Substitutions in a minibinder against a Branchiostoma inhibitor of apoptosis

The target is an inhibitor of apoptosis protein from the lancelet Branchiostoma, or possibly one domain of it.

Target sequence: IGKAVLEEVSPHAAAMIQDGAGALLCEEDDPLIRNRPELVWDLTSSYAVETILNHLLSRGHISEEECGIIRAKRTPHDKARELLDIVRRKGAAARQVFREALEEVAPHLAEMVV

The binder is a helical protein of 75 residues.

Starting design: SERLKEIHEQQMALKRKHGINFGDDPRKVVRRFEAMMKDIKETIAKADPLMAAEFRGMYEKAQYYVKKYKRKAAQ

Backbone model:
Amino acid sequence: IGKAVLEEVSPHAAAMIQDGAGALLCEEDDPLIRNRPELVWDLTSSYAVETILNHLLSRGHISEEECGIIRAKRTPHDKARELLDIVRRKGAAARQVFREALEEVAPHLAEMVV
Amino acid sequence: SERLKEIHEQQMALKRKHGINFGDDPRKVVRRFEAMMKDIKETIAKADPLMAAEFRGMYEKAQYYVKKYKRKAAQ
Repeated sequence: IGKAVLEEVSPHAAAMIQDGAGALLCEEDDPLIRNRPELVWDLTSSYAVETILNHLLSRGHISEEECGIIRAKRTPHDKARELLDIVRRKGAAARQVFREALEEVAPHLAEMVV
Repeated sequence: SERLKEIHEQQMALKRKHGINFGDDPRKVVRRFEAMMKDIKETIAKADPLMAAEFRGMYEKAQYYVKKYKRKAAQ
């Protein structure tokens, strides 16, 4: 969503954008948004998705319910998108585990999520 | 499972063969995806059911990016 659209809908969100700290317009600065095409492309295999889920689950960063939501998606594309959206909402520790799992399944992506 | 890991590794090898860089000219991105899609179809034709299913998912994702980057090339 562009800055002009946010200004029409919510002046408060637009002010956050101008401060450079607003979550909605910091999406380009978020590596999970900036590199989304590469991440979604490389997370389409069942092996990659399940390996990442196992890392996050075993370390307590996602719940069994969240795993169920991702696994229930009909296509690998939707699984990858949901996984990224869930991880994006988590804190730095979860993102670090996500990066470690990427080192196993798609090492070239690990730097893209820092 | 060990079989899914093997399939994943073949998918990664195919991705490396075609060298897709999303930062390239959108027309180049499309050409590389289309070349990869031909190889994916050939793989599916010879694959067991599990491998075919995994590569069909890869093919569908490649189709998505072909459409997306064709649109970018037209702008």

The site on the target runs from helical Pro37, Glu38, Val40, Trp41 and Asp42, through loop residues Thr44 and Ser45, to Ser46 and Tyr47, with His77 and Val105 nearby. All structures here are computed, and every effect on binding is estimated from those models, not measured. Each design is compared with the reference, the best design up to that point, and substituted residues always belong to the binder.

1. The first design changes Lys61 to Trp and Tyr65 to Phe in helix 3. Lys61 touches target Val40, Trp41, Thr44 and His77, Tyr65 touches Pro37 and Trp41, and each hydrogen-bonds to the target backbone. Predicted affinity falls. Both hydrogen bonds go, and Trp61 trades Thr44 for Arg81. Lost bonds or added bulk could be responsible.

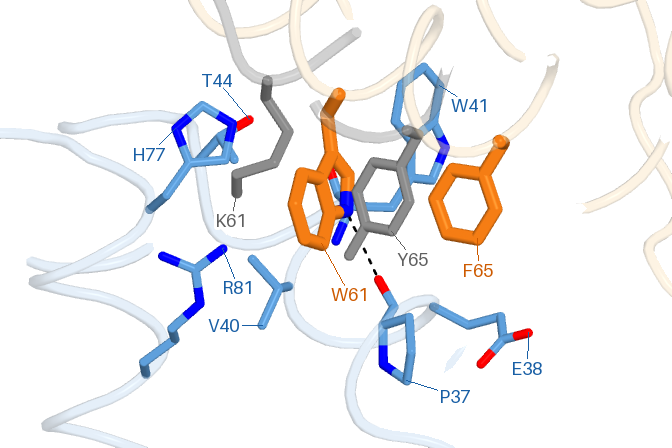
Lys61 to Trp and Tyr65 to Phe near target Pro37, Trp41 and His77, with old side chains gray, new ones orange and target residues blue. Dashes in these pictures mark polar contacts in a single prediction; a bond that most other predictions lack is treated as absent in the text.

2. Lys5, which lies against target Tyr47 from helix 1, becomes His. The design is predicted to bind much worse, and no reliable binding mode emerges. A short imidazole may be unable to cover the tyrosine ring as a long, flexible lysine does.

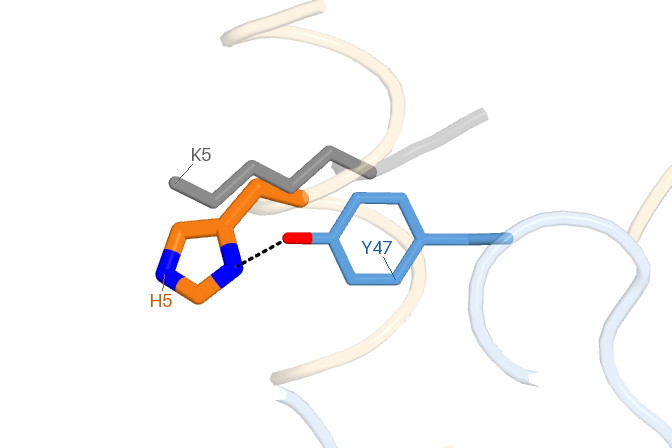
Lys5 to His beside target Tyr47.

3. In helix 2, Phe33 rests on target Trp41 and is changed to Tyr. The calculation strongly disfavors this and cannot place the binder with confidence. The only addition is a hydroxyl, which probably finds neither room nor a partner in these nonpolar surroundings.

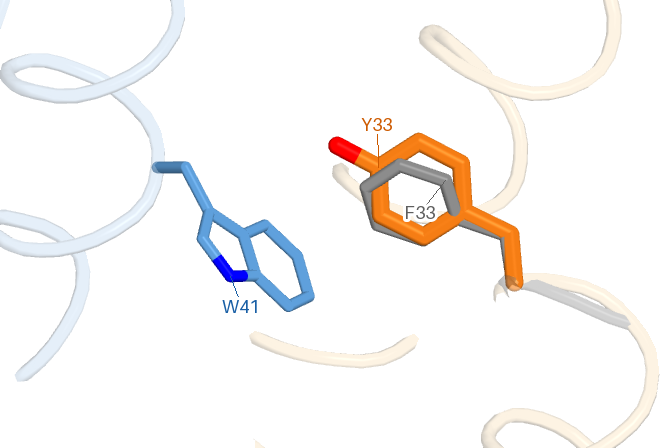
Phe33 to Tyr at target Trp41, overlaid on the reference pose.

4. Ala62 to Trp replaces a helix 3 methyl group that also touches target Trp41. Predicted affinity falls sharply, leaving no dependable model of the complex. The new indole likely needs space that the target's own indole occupies.

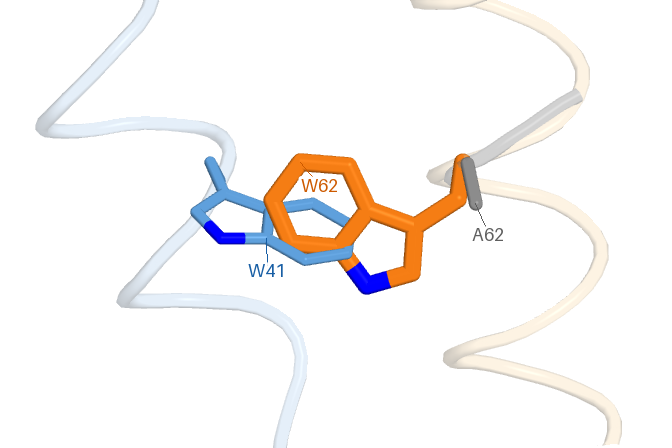
Ala62 to Trp at target Trp41, overlaid on the reference pose.

5. This design pairs Lys5 to Val, at target Tyr47, with Lys61 to Gln, at target Val40, Trp41, Thr44 and His77. It is predicted to bind much worse, with an uncertain pose. Losing Lys5 would suffice, judging from design 2, but Gln61 is not tested alone.

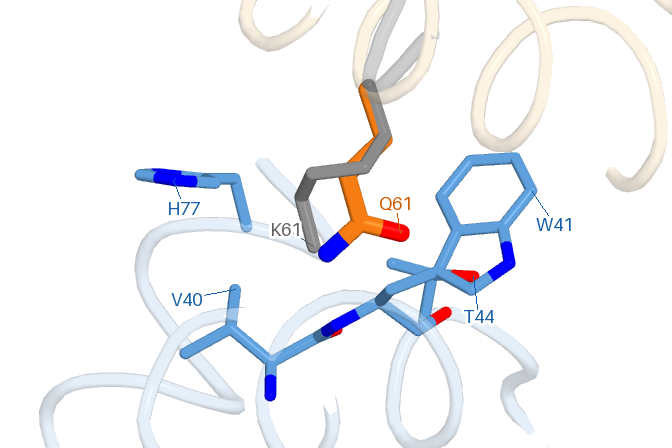
Lys61 to Gln near target Val40, Trp41, Thr44 and His77, overlaid on the reference pose.

6. Here the substitutions are Met12 to Lys and Glu54 to Tyr. Met12 only grazes target Asp42, Ala106 and His108, while Glu54, in helix 3, hydrogen-bonds to the side chain and backbone of target Ser46. The pair is heavily disfavored by the calculation, and no convincing complex forms. Removing the carboxylate is a plausible cause, though Lys12 may contribute.

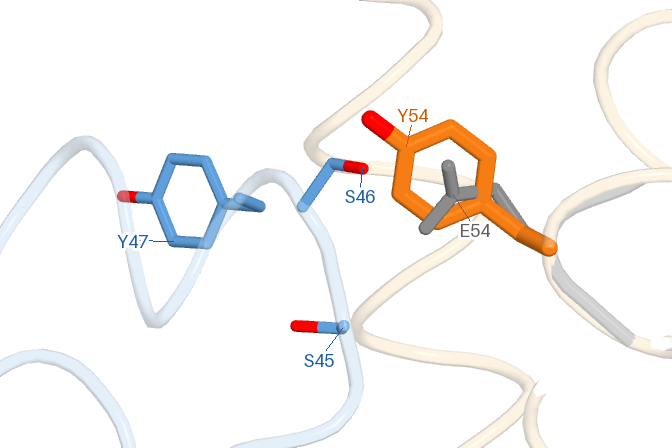
Glu54 to Tyr near target Ser45, Ser46 and Tyr47, overlaid on the reference pose.

7. Lys5 to Ile and Phe33 to Trp alter the contacts with target Tyr47 and Trp41, respectively. Predicted affinity falls steeply, and the binder's placement is unreliable. Both positions have already proved sensitive alone, so either could account for it.

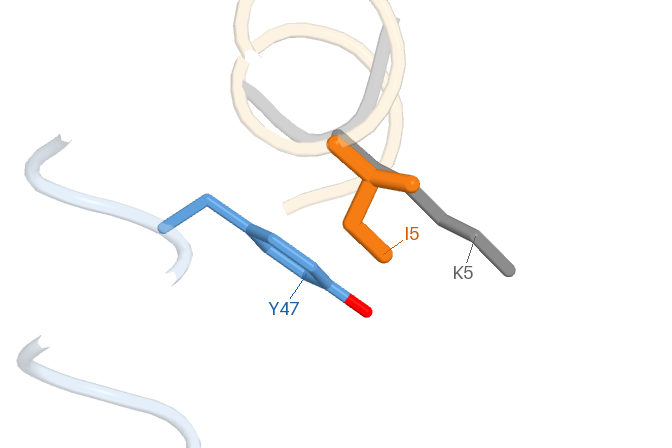
Lys5 to Ile beside target Tyr47, overlaid on the reference pose.

8. Gln10 to Glu, at a position without steady target contact, is combined with Tyr65 to Phe, over target Pro37 and Trp41. Predicted affinity rises, and both enter the reference. Phe65 gives up the hydrogen bond to Pro37 but adds contact with Val40, while Glu10 stays clear of the target. A nonpolar ring may suit this patch, though the credit cannot be divided. The result casts suspicion on Trp61 in design 1.

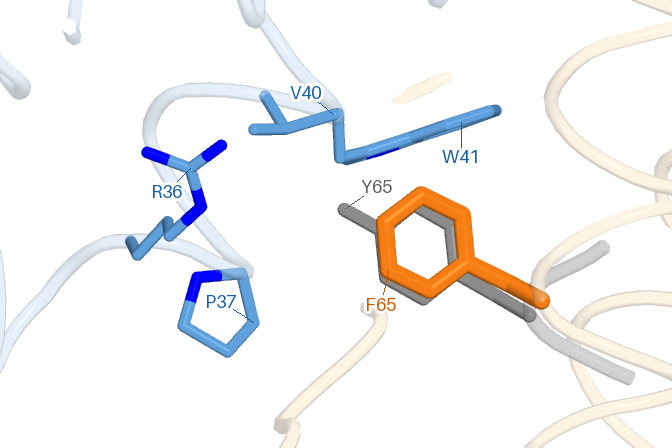
Tyr65 to Phe near target Pro37, Val40 and Trp41.

9. Met36, another helix 2 residue against target Trp41, becomes Ile. The calculation favors it, making this the reference. Ile36 keeps the contact, and binder Ile20 now reaches Trp41 too. The stiffer, branched side chain may tighten the hydrophobic pocket around the indole.

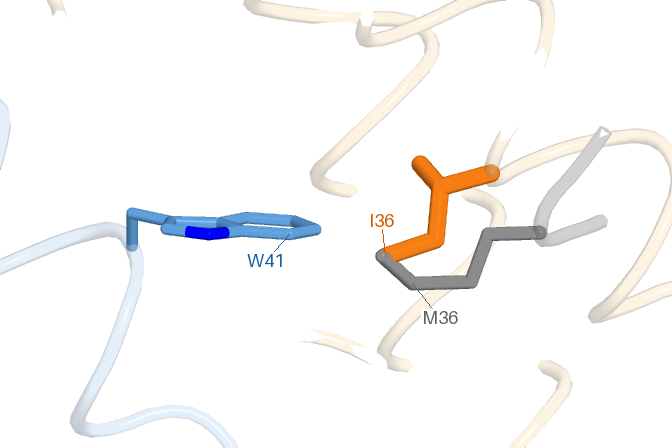
Met36 to Ile at target Trp41.

10. Ile36 to Arg changes that same contact with target Trp41. The design is predicted to bind far worse and has no trustworthy pose. Burying a long, charged side chain where Met and Ile both fit is probably costly.

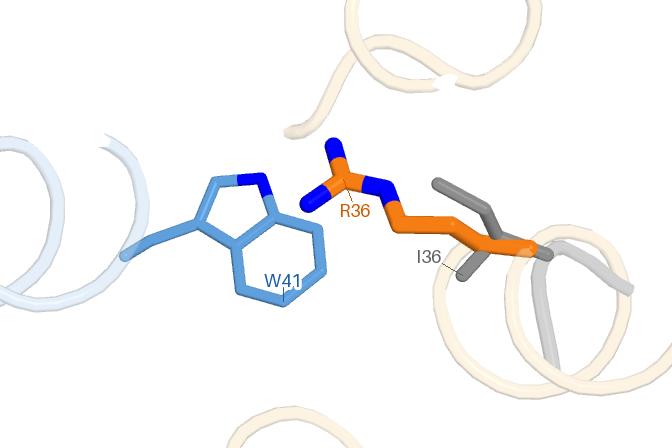
Ile36 to Arg at target Trp41, overlaid on the reference pose.

11. Glu54, with its two hydrogen bonds to target Ser46, is changed to Arg. Predicted affinity falls a long way. Arg54 bonds to the serine side chain but loses the backbone, and new contacts elsewhere do not compensate. A backbone NH needs an acceptor, which carboxylate supplies and guanidinium cannot.

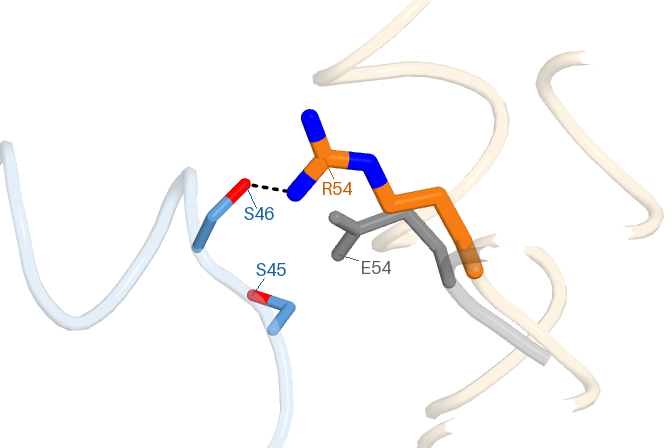
Glu54 to Arg near target Ser45 and Ser46.

12. Glu60 to Asp shortens a helix 3 residue with no steady target contact. Predicted affinity is essentially unchanged, and the reference keeps Glu60. Asp60 makes no steady contact either, which likely explains the indifference.

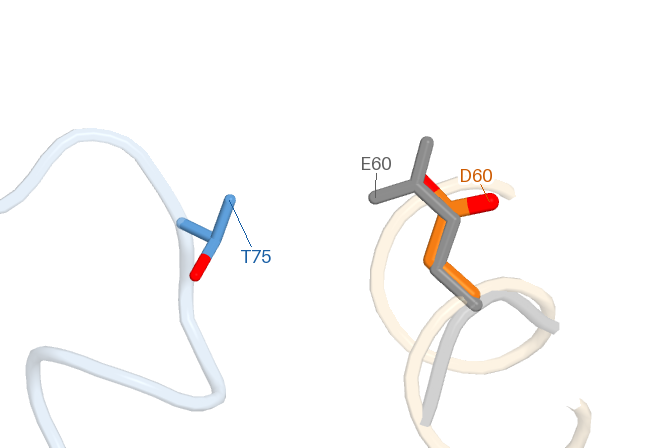
Glu60 to Asp near target Thr75.

13. Glu54 to Asp shortens the residue that bonds to target Ser46. This is disfavored by the calculation. Both hydrogen bonds survive, so the contacts alone do not explain it; perhaps the shorter side chain makes them with poorer geometry.

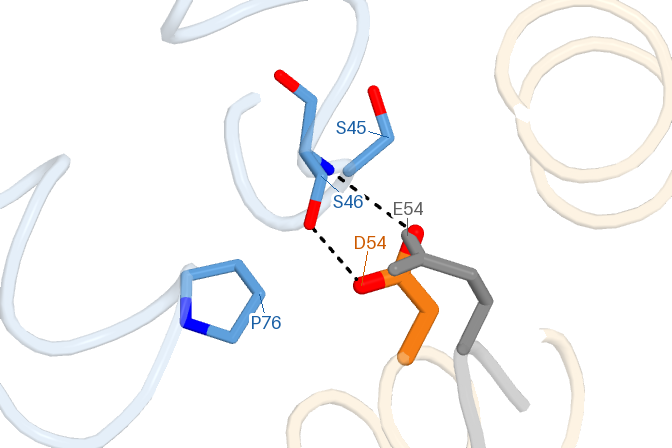
Glu54 to Asp near target Ser45, Ser46 and Pro76.

14. Helix 1 takes two substitutions, His8 to Ser and Lys15 to Arg. His8 hydrogen-bonds to target Ser45 and the Val105 backbone and touches Tyr47. Lys15 bonds to the target's Trp41 backbone and Thr44 and forms a salt bridge with Asp42. The design is predicted to bind worse. Ser8 loses Val105, while Arg15 keeps the salt bridge but moves its backbone bond from Trp41 to Asp42. Either change could carry the cost.

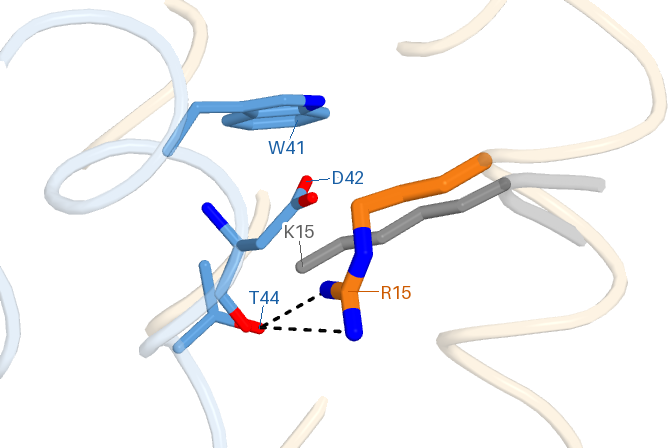
Lys15 to Arg near target Trp41, Asp42 and Thr44.

15. Phe22, a loop residue covering target Pro37, Glu38 and Trp41, becomes Arg. Predicted affinity falls greatly. The binder shifts, and Arg22 pairs with Asp42 but leaves Pro37 and Trp41, while binder Ile20 also loses Trp41. A salt bridge seems a poor exchange for that hydrophobic cover.

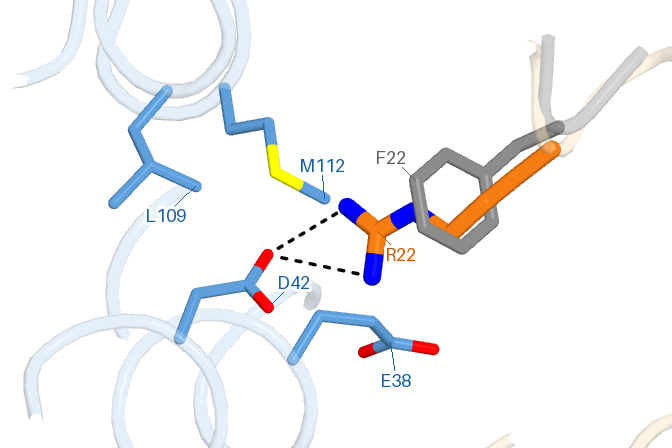
Phe22 to Arg near target Glu38 and Asp42, with the old binder overlaid on the new pose.

16. Lys15 to Glu reverses the charge that meets target Trp41, Asp42 and Thr44. The calculation strongly disfavors it. Glu15 sits close to Asp42, the pose moves, and binder Ile20 and Ile36 come away from Trp41. Repulsion between the carboxylates, together with the lost hydrogen bonds, probably disrupts the fit.

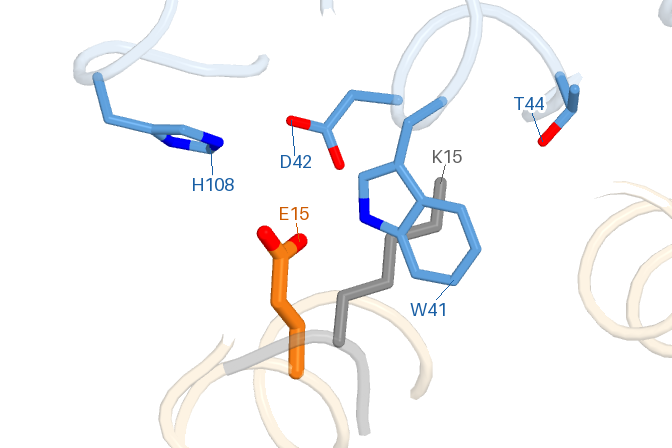
Lys15 to Glu near target Trp41, Asp42, Thr44 and His108.

17. Met12, which brushes target Asp42, Val105, Ala106 and His108, is changed to Val. The design is predicted to bind about as well as the reference, which retains Met12. Val12 has no steady contact, suggesting that those light touches contribute little.

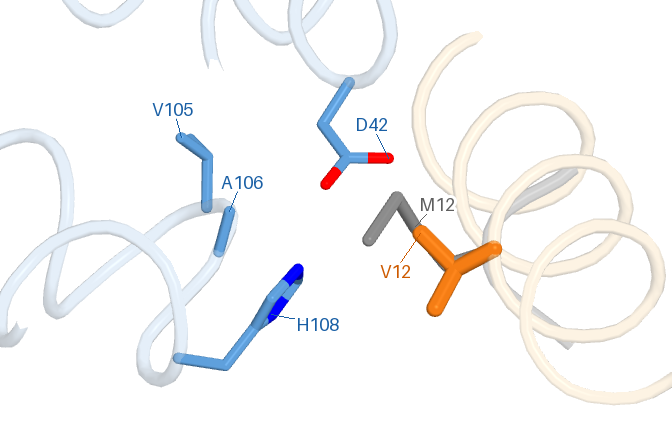
Met12 to Val near target Asp42, Val105, Ala106 and His108.

18. Lys61 to Ala trims the side chain that contacts target Val40, Trp41, Thr44 and His77 and bonds to the Val40 backbone. Predicted affinity rises markedly, and this becomes the reference. Ala61 keeps all but Val40. Binder Glu60 gains a salt bridge with target Arg74, although the one between binder Lys15 and target Asp42 lapses. A methyl group may let helix 3 settle closer without burying a charge, consistent with the poorer designs carrying Trp or Gln here.

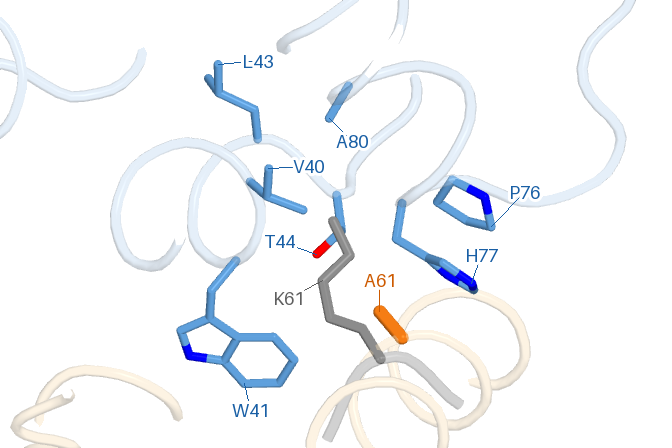
Lys61 to Ala near target Val40, Trp41, Thr44 and His77.

The best design is number 18, carrying Gln10 to Glu, Met36 to Ile, Lys61 to Ala and Tyr65 to Phe. It is predicted to bind far better than the start, with a confidently modelled interface.

Final design: SERLKEIHEEQMALKRKHGINFGDDPRKVVRRFEAIMKDIKETIAKADPLMAAEFRGMYEAAQYFVKKYKRKAAQ

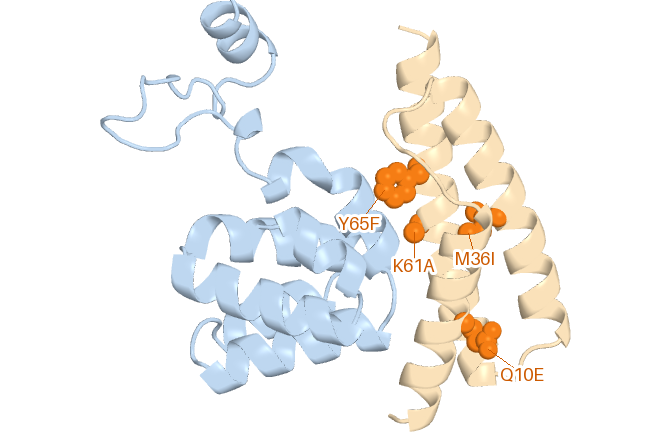
The final complex, target pale blue and binder pale orange, with side chains that differ from the start as orange spheres.

Above all, the predictions favor a close, nonpolar pocket around target Trp41. The binder builds it from Ile20, Phe22, Phe33, Ile36, Met58 and Phe65, with small alanines at 61 and 62. Charge at 22 or 36, a hydroxyl at 33 and bulk at 62 are all best avoided.

Around that pocket, the predictions favor specific side chains on the binder: Lys5 along target Tyr47, a hydrogen-bond donor such as Lys15 by Trp41, Asp42 and Thr44, and Glu54, in preference to Asp or Arg, at Ser46. An acid at 15 is strongly disfavored. Binder His8 links target Ser45 and Val105, though it is never changed alone. Positions 12 and 60 tolerate the conservative substitutions tried, but Glu60 is worth keeping once it reaches target Arg74.